Engineer: The target is a Suppressor of fused-like domain-containing protein from Bacillota, possibly a single domain of it: MNKPGIVENVPLRVEIVGACKSEFEFFPNVLATCSFNVINTRLSCSPGVIFKDEVKMYYPDLEMKHVMFVAPFLWEDSLTTLDFPSKKVAWLLAIPISHKEYLFSNEQGSEKLETLFENSQINIFDLNRKSVL

The starting design is an 84-residue minibinder: MRERNREIVRENGRGRIEVERLSDELARVKYKSTNGKLSFFLDVVVDNEEEVRELVEEFRRRASELLSFEEVLRLAVEFKRRHQ

Structure prediction before any mutation:
Amino acid sequence: MNKPGIVENVPLRVEIVGACKSEFEFFPNVLATCSFNVINTRLSCSPGVIFKDEVKMYYPDLEMKHVMFVAPFLWEDSLTTLDFPSKKVAWLLAIPISHKEYLFSNEQGSEKLETLFENSQINIFDLNRKSVL
Amino acid sequence: MRERNREIVRENGRGRIEVERLSDELARVKYKSTNGKLSFFLDVVVDNEEEVRELVEEFRRRASELLSFEEVLRLAVEFKRRHQ
């Protein structure tokens, strides 16, 4: 089921990009579950949105638990949002985040969390990274 | 590996192309590439069988040409622009 029951005139297609150290063999499963939820949710998926437990589902012992979607800054020159008369196509980068980072985003906003990530120079490829909080 | 809703179309040491059927009218083409240390992933949503075949063939062709992941991304964007 991929038909939303709420705003029927917001035809957004979200394409997901991601990257990780190759040792994390289940990260494609994390992304696939995110894709399934994007298709099946009634809520838009946009920069700053967090899907809870997507990492925890496949890596229960890691500090990284959830996925936050951000503009694909790693490839901003290669990826552009496409606007068609009948739909919009957006590209989102999936970033693993910790529960503390999730709580911070809920309280302070995702833009402040992204700034904290930039200032801390987090290694987004490492699912074993330490939480900045 | 071939399942009714998911099929690995190509897999080798440079990358993997997988097609996942989401409905009768919607499919997702997944591209994975690796340089040994990092793996990169792209999911592209397509809405008909002809586009699925065309996209898979383009990814298959480009995988043999040693393209960077950035070049694959540009190909995907251009493909979407052509097939609105």

How does it sit?

Analyst: The binder's third strand pairs with the target backbone at I16, G18 and C20, placing binder F41 against target F27, P28 and L31. Its third helix covers a hydrophobic surface formed by target W75, L79, L82 and W91. All structures here are models, so every effect on binding is a prediction, not a measurement.

Engineer: What does F69I do in the binder's third helix?

Analyst: It is predicted to be strongly deleterious. Either side chain meets target W75, but binder L22, R28 and R74 lose contacts elsewhere. A smaller, beta-branched residue may seat the helix differently. The starting design remains the incumbent.

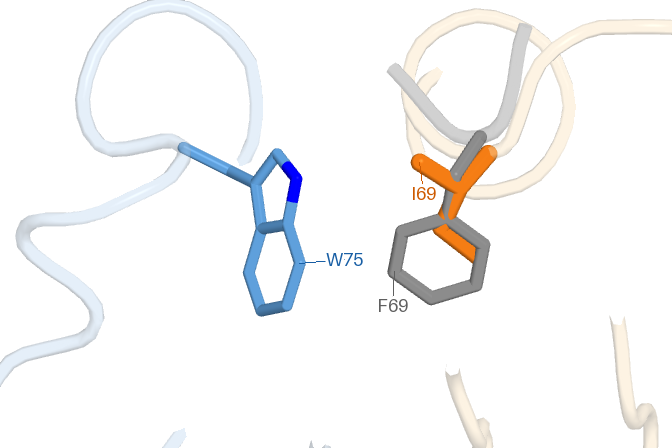
F69I beside target W75, with the old side chain in gray, the new one in orange and target residues in blue. Each close-up shows one of several predicted models, with close polar atoms joined by dashes; some don't hold up in repeat predictions, and the text doesn't count them.

Engineer: And L73I, a turn further along?

Analyst: The modelled interface deteriorates, so leucine stays. Isoleucine keeps target W75 and L79 and adds S78, but binder R74, V77 and K80 each give up a contact. Branching nearer the backbone may disturb the fit along the helix.

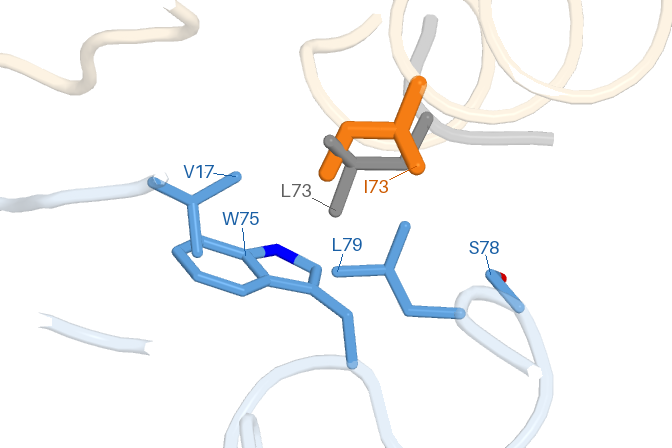
L73I with target V17, W75, S78 and L79.

Engineer: What about S39R in the pairing strand?

Analyst: It is expected to enhance affinity greatly. Serine hydrogen bonds to target S22. Arginine preserves the backbone pairing with target C20, lies against S22 and P28, and hydrogen bonds to the backbone of F24. Its length probably brings a good donor within reach of that loop. This design becomes the incumbent.

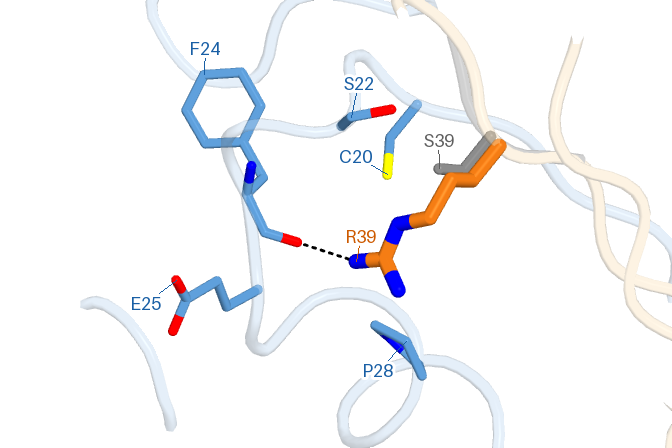
S39R with target C20, S22, F24, E25 and P28.

Engineer: How does D43F fare on the same strand?

Analyst: It is predicted to be neutral. Aspartate's hydrogen bond to target S35 gives way to ring contacts with L31, A32 and S35, while backbone pairing persists. The gain and loss may offset each other here. The incumbent stands.

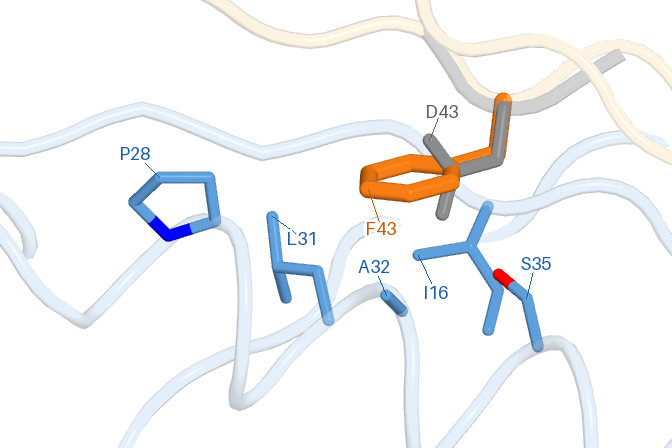
D43F with target I16, L31, A32 and S35.

Engineer: Suppose L26T, F41V and K80L come together?

Analyst: The modelled interface deteriorates sharply, and the set is dropped. Threonine loses target S35 and F36, valine no longer reaches target F27, and leucine trades the salt bridge with target E15 for contact with L82 and W91. Any of these losses could matter, and none is isolated.

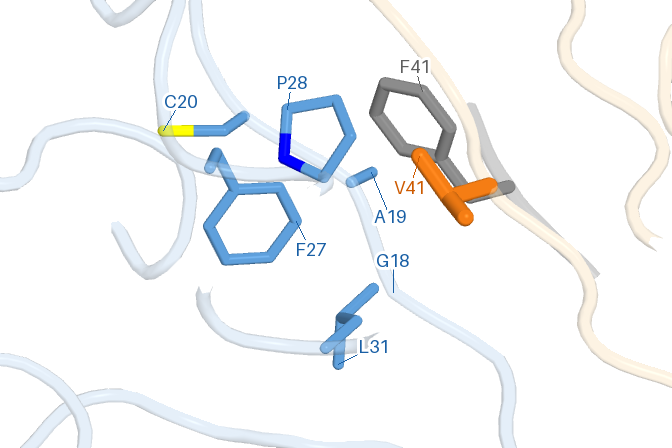
F41V with target C20, F27, P28 and L31.

Engineer: What happens with N5L in the first helix?

Analyst: Predicted affinity is essentially unchanged. Neither side chain makes a consistent target contact in this design, so the added hydrophobic surface has no apparent partner. The incumbent stays.

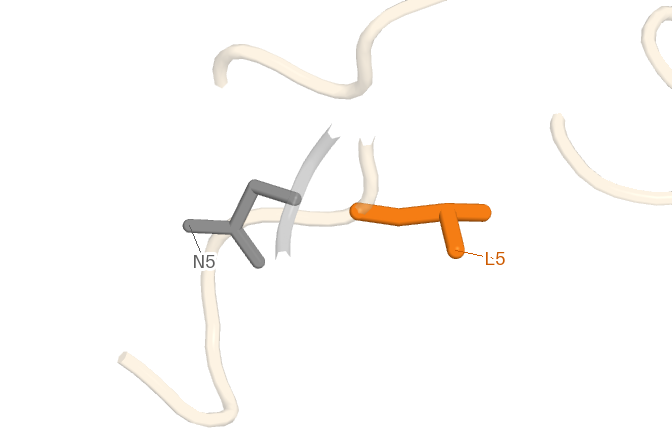
N5L, with no target residue near enough to be drawn.

Engineer: And L38F, early in the pairing strand?

Analyst: It is predicted to be tolerated, without earning a place. Like leucine, the ring rests against target K21 and F125. A backbone hydrogen bond to target S22 appears, but brings no evident advantage.

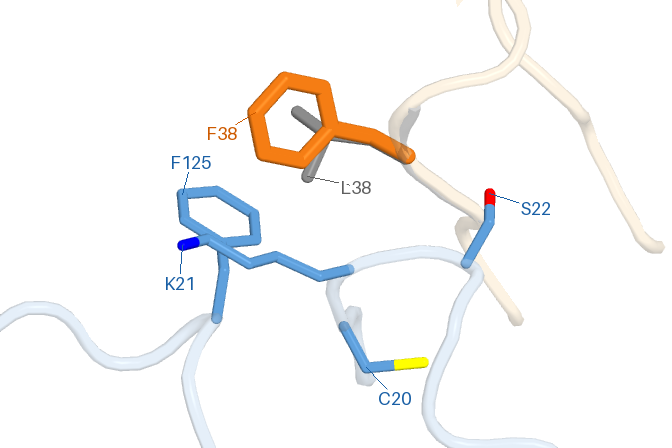
L38F with target K21, S22 and F125.

Engineer: How does R39K compare?

Analyst: The swap is predicted to be neutral. Lysine loses target P28 and hydrogen bonds to the backbone of S22 instead of F24. Either long, positively charged donor seems to suit this loop. Arginine is retained.

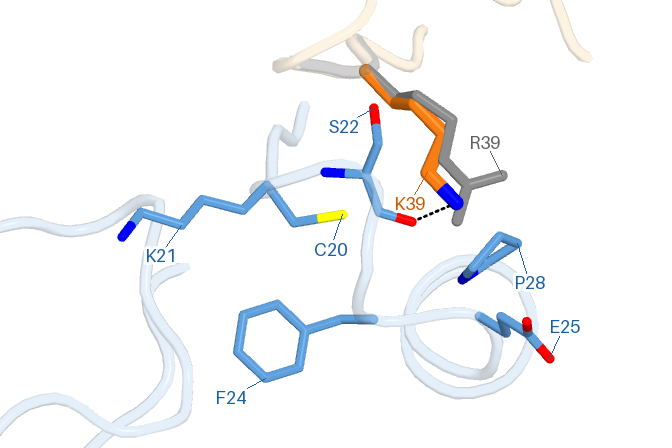
R39K with target C20, S22, F24 and P28.

Engineer: What about F40H, L42V and R81M together?

Analyst: They are predicted to be tolerated, leaving the incumbent in place. Histidine keeps target A19 and W75, and methionine keeps target L82, while valine only grazes target V17, which leucine contacts. Much the same surface stays covered, which may explain the result.

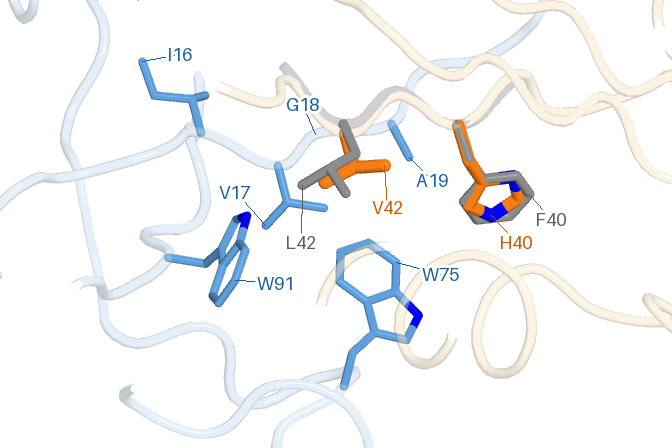
F40H and L42V with target V17, A19, W75 and W91.

Engineer: What does a polar residue do in L38N?

Analyst: Expected affinity holds about level. Asparagine keeps target F125 and loses K21. Since leucine, phenylalanine and asparagine perform alike, this position looks permissive. Leucine stays.

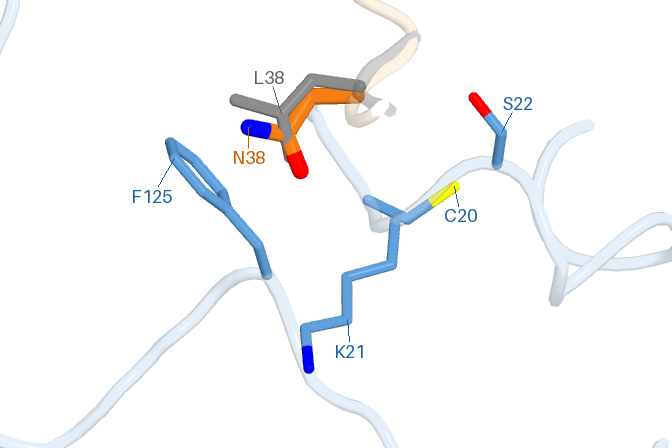
L38N with target K21, S22 and F125.

Engineer: And E25I, in a binder loop?

Analyst: It is predicted to be neutral and is not adopted. Both residues only skim target I39, probably too lightly for a hydrophobic replacement to bury much surface.

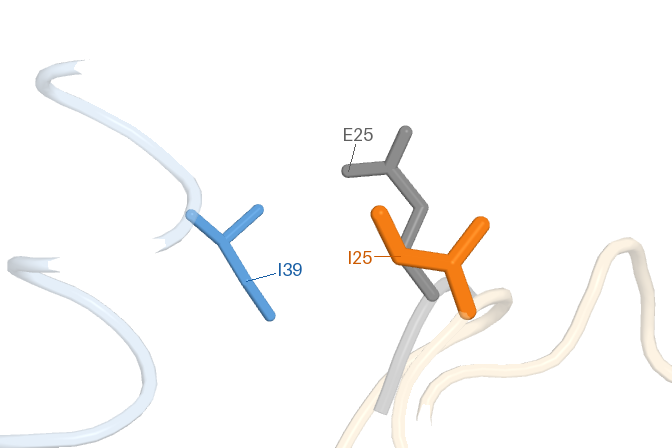
E25I near target I39.

Engineer: How about L73Y, R81K and Q84M?

Analyst: That design is predicted to be severely damaging and is set aside. Tyrosine meets target P72 and W91 in place of W75, S78 and L79. Lysine loses target L82, and methionine merely brushes target F84. The bulky ring may displace the helix, although the blame cannot be assigned to it alone.

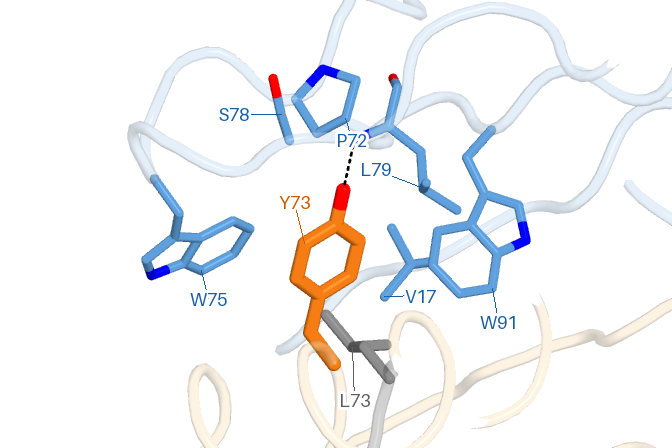
L73Y with target P72, W75, S78, L79 and W91.

Engineer: What if D43F comes with E25R and V77I?

Analyst: The combination is predicted to be beneficial and becomes the incumbent. Phenylalanine again exchanges the hydrogen bond to target S35 for contact with L31, A32 and S35. Isoleucine keeps target L82 and W91 but loses L79, and arginine has no stable partner. D43F alone is predicted to be neutral, so these contacts do not establish where the gain arises.

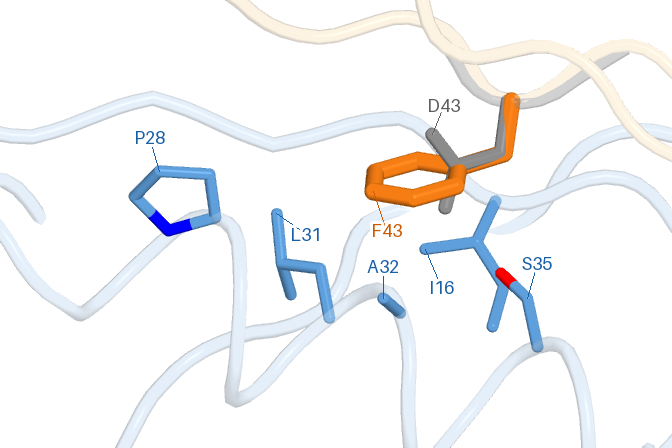
D43F with target I16, P28, L31, A32 and S35.

Engineer: What follows from K30Y, G36T and V44K?

Analyst: They are expected to reduce affinity, so none is kept. The new lysine forms a salt bridge with target E15, but tyrosine loses target P28, and threonine loses glycine's backbone hydrogen bond to target S22. Glycine may permit a loop shape that threonine resists, though the effects cannot be separated.

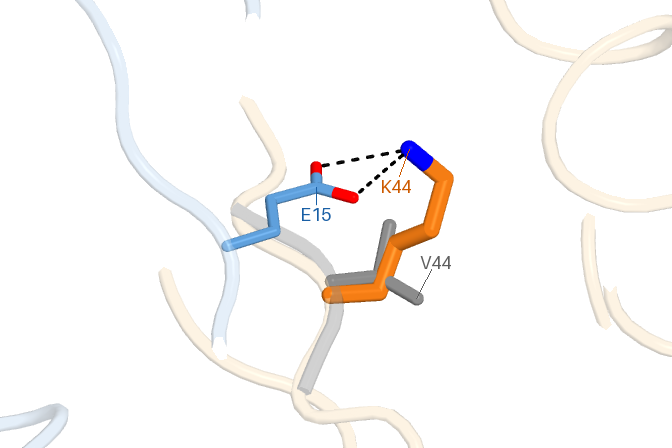
V44K beside target E15.

Engineer: And V45N, at the far end of the pairing strand?

Analyst: It is predicted to be deleterious. Asparagine retains target E15 and I39 and adds a hydrogen bond to the backbone of V14, but binder D47 loses its salt bridge with target R13. Valine, which stays, may support the strand better and be a better neighbour for the nonpolar target I39.

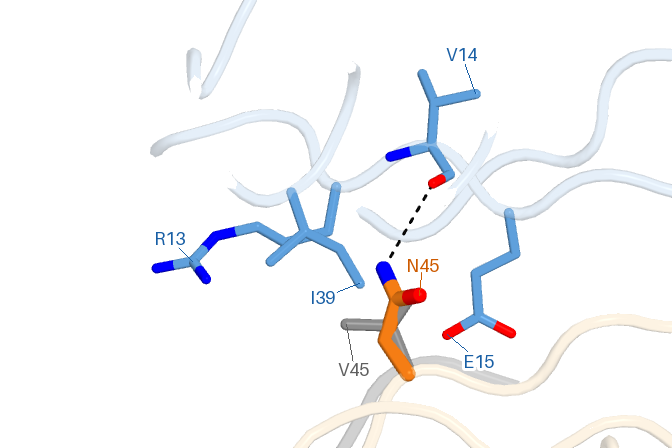
V45N with target R13, V14, E15 and I39.

Engineer: What does S23I do in the first strand?

Analyst: The modelled interface deteriorates, and serine remains. Both residues contact target F36, so the local contacts offer little explanation. Binder R25 does come close to target R13, a possible source of repulsion.

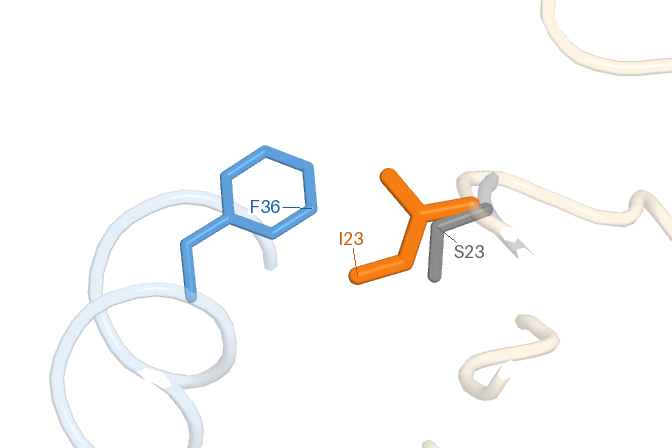
S23I beside target F36.

Engineer: How does F40Y fare?

Analyst: It is predicted to be neutral, and the incumbent holds. Either ring lies against target A19 and W75, with no apparent role for the hydroxyl. Binder R25 approaches target R13 here too, which weakens repulsion as the sole explanation for S23I.

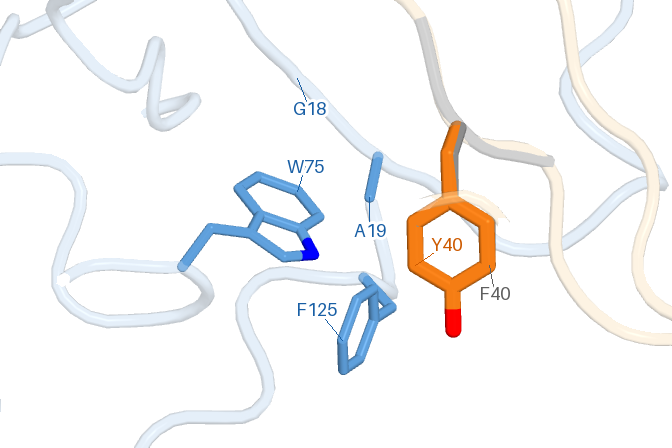
F40Y with target A19, W75 and F125.

Engineer: What about N5L on the present incumbent?

Analyst: Here it is predicted to be advantageous, and it is carried forward. Where asparagine has no consistent partner, leucine nestles against target F73, I124 and F125, while binder M1 gains target F117 and E118. The first helix now engages a hydrophobic patch. The mutations adopted since the earlier N5L design may enable this, but the contacts do not show how.

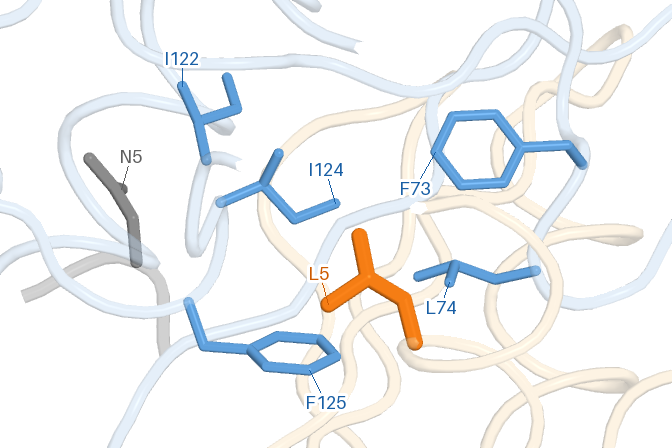
N5L with target F73, I124 and F125, the old binder laid onto the new pose.

Engineer: And the reversion F43D?

Analyst: It is expected to reduce affinity. Aspartate restores the hydrogen bond to target S35 but surrenders L31 and A32. This isolates a predicted contribution from phenylalanine in the current design, despite its earlier neutrality, so the ring's value seems to depend on the rest of the binder. It stays.

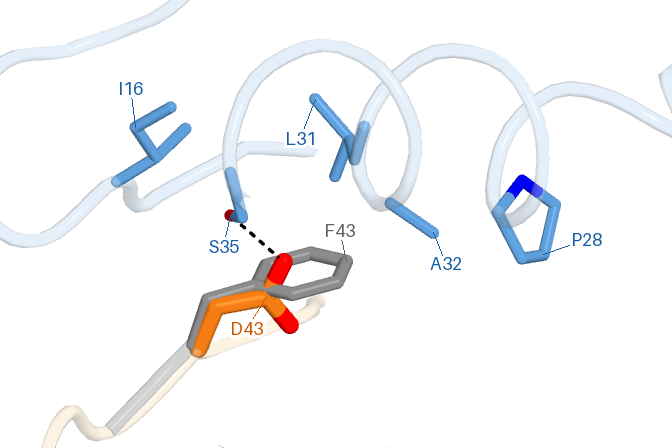
F43D with target I16, L31, A32 and S35.

Engineer: Which design is best overall?

Analyst: The incumbent carrying N5L, E25R, S39R, D43F and V77I. Its interface is confidently modelled and is predicted to be far better than that of the start. Its sequence is: MRERLREIVRENGRGRIEVERLSDRLARVKYKSTNGKLRFFLFVVVDNEEEVRELVEEFRRRASELLSFEEVLRLAIEFKRRHQ

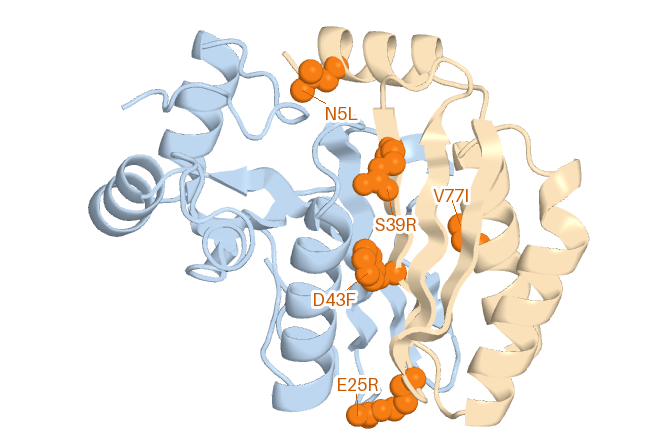
The whole final complex, with the target in pale blue, the binder in pale orange and the side chains that differ from the start as orange spheres.

Engineer: So what does this target want from a binder?

Analyst: The predictions favor a strand paired with target I16, G18 and C20, flanked by hydrophobic contacts. Binder position 39 does best with a long, positive hydrogen-bond donor, arginine or lysine, reaching the backbone of the target loop around S22 and F24. Binder F41 and F43 cover the target helix from F27 to S35, and valine is preferred to asparagine at 45.

On the binder's third helix, the models favor F69 and L73 against target W75. They also retain an aliphatic residue at 77 against target L82 and W91, and binder K80 paired with target E15. Leucine at binder position 5 adds the patch at target F73, I124 and F125, although its predicted benefit, like that of binder F43, depends on the surrounding sequence.

Binder position 38 appears flexible in its chemistry, and 40 accepts different aromatic rings. The predictions argue against isoleucine at 23, 69 or 73. Less directly, because the mutations come in groups, they discourage tyrosine at 73, shrinking binder L26 or F41, and replacing binder G36 or K80. An added hydrogen bond or salt bridge does not ensure a predicted gain when other contacts are lost with it.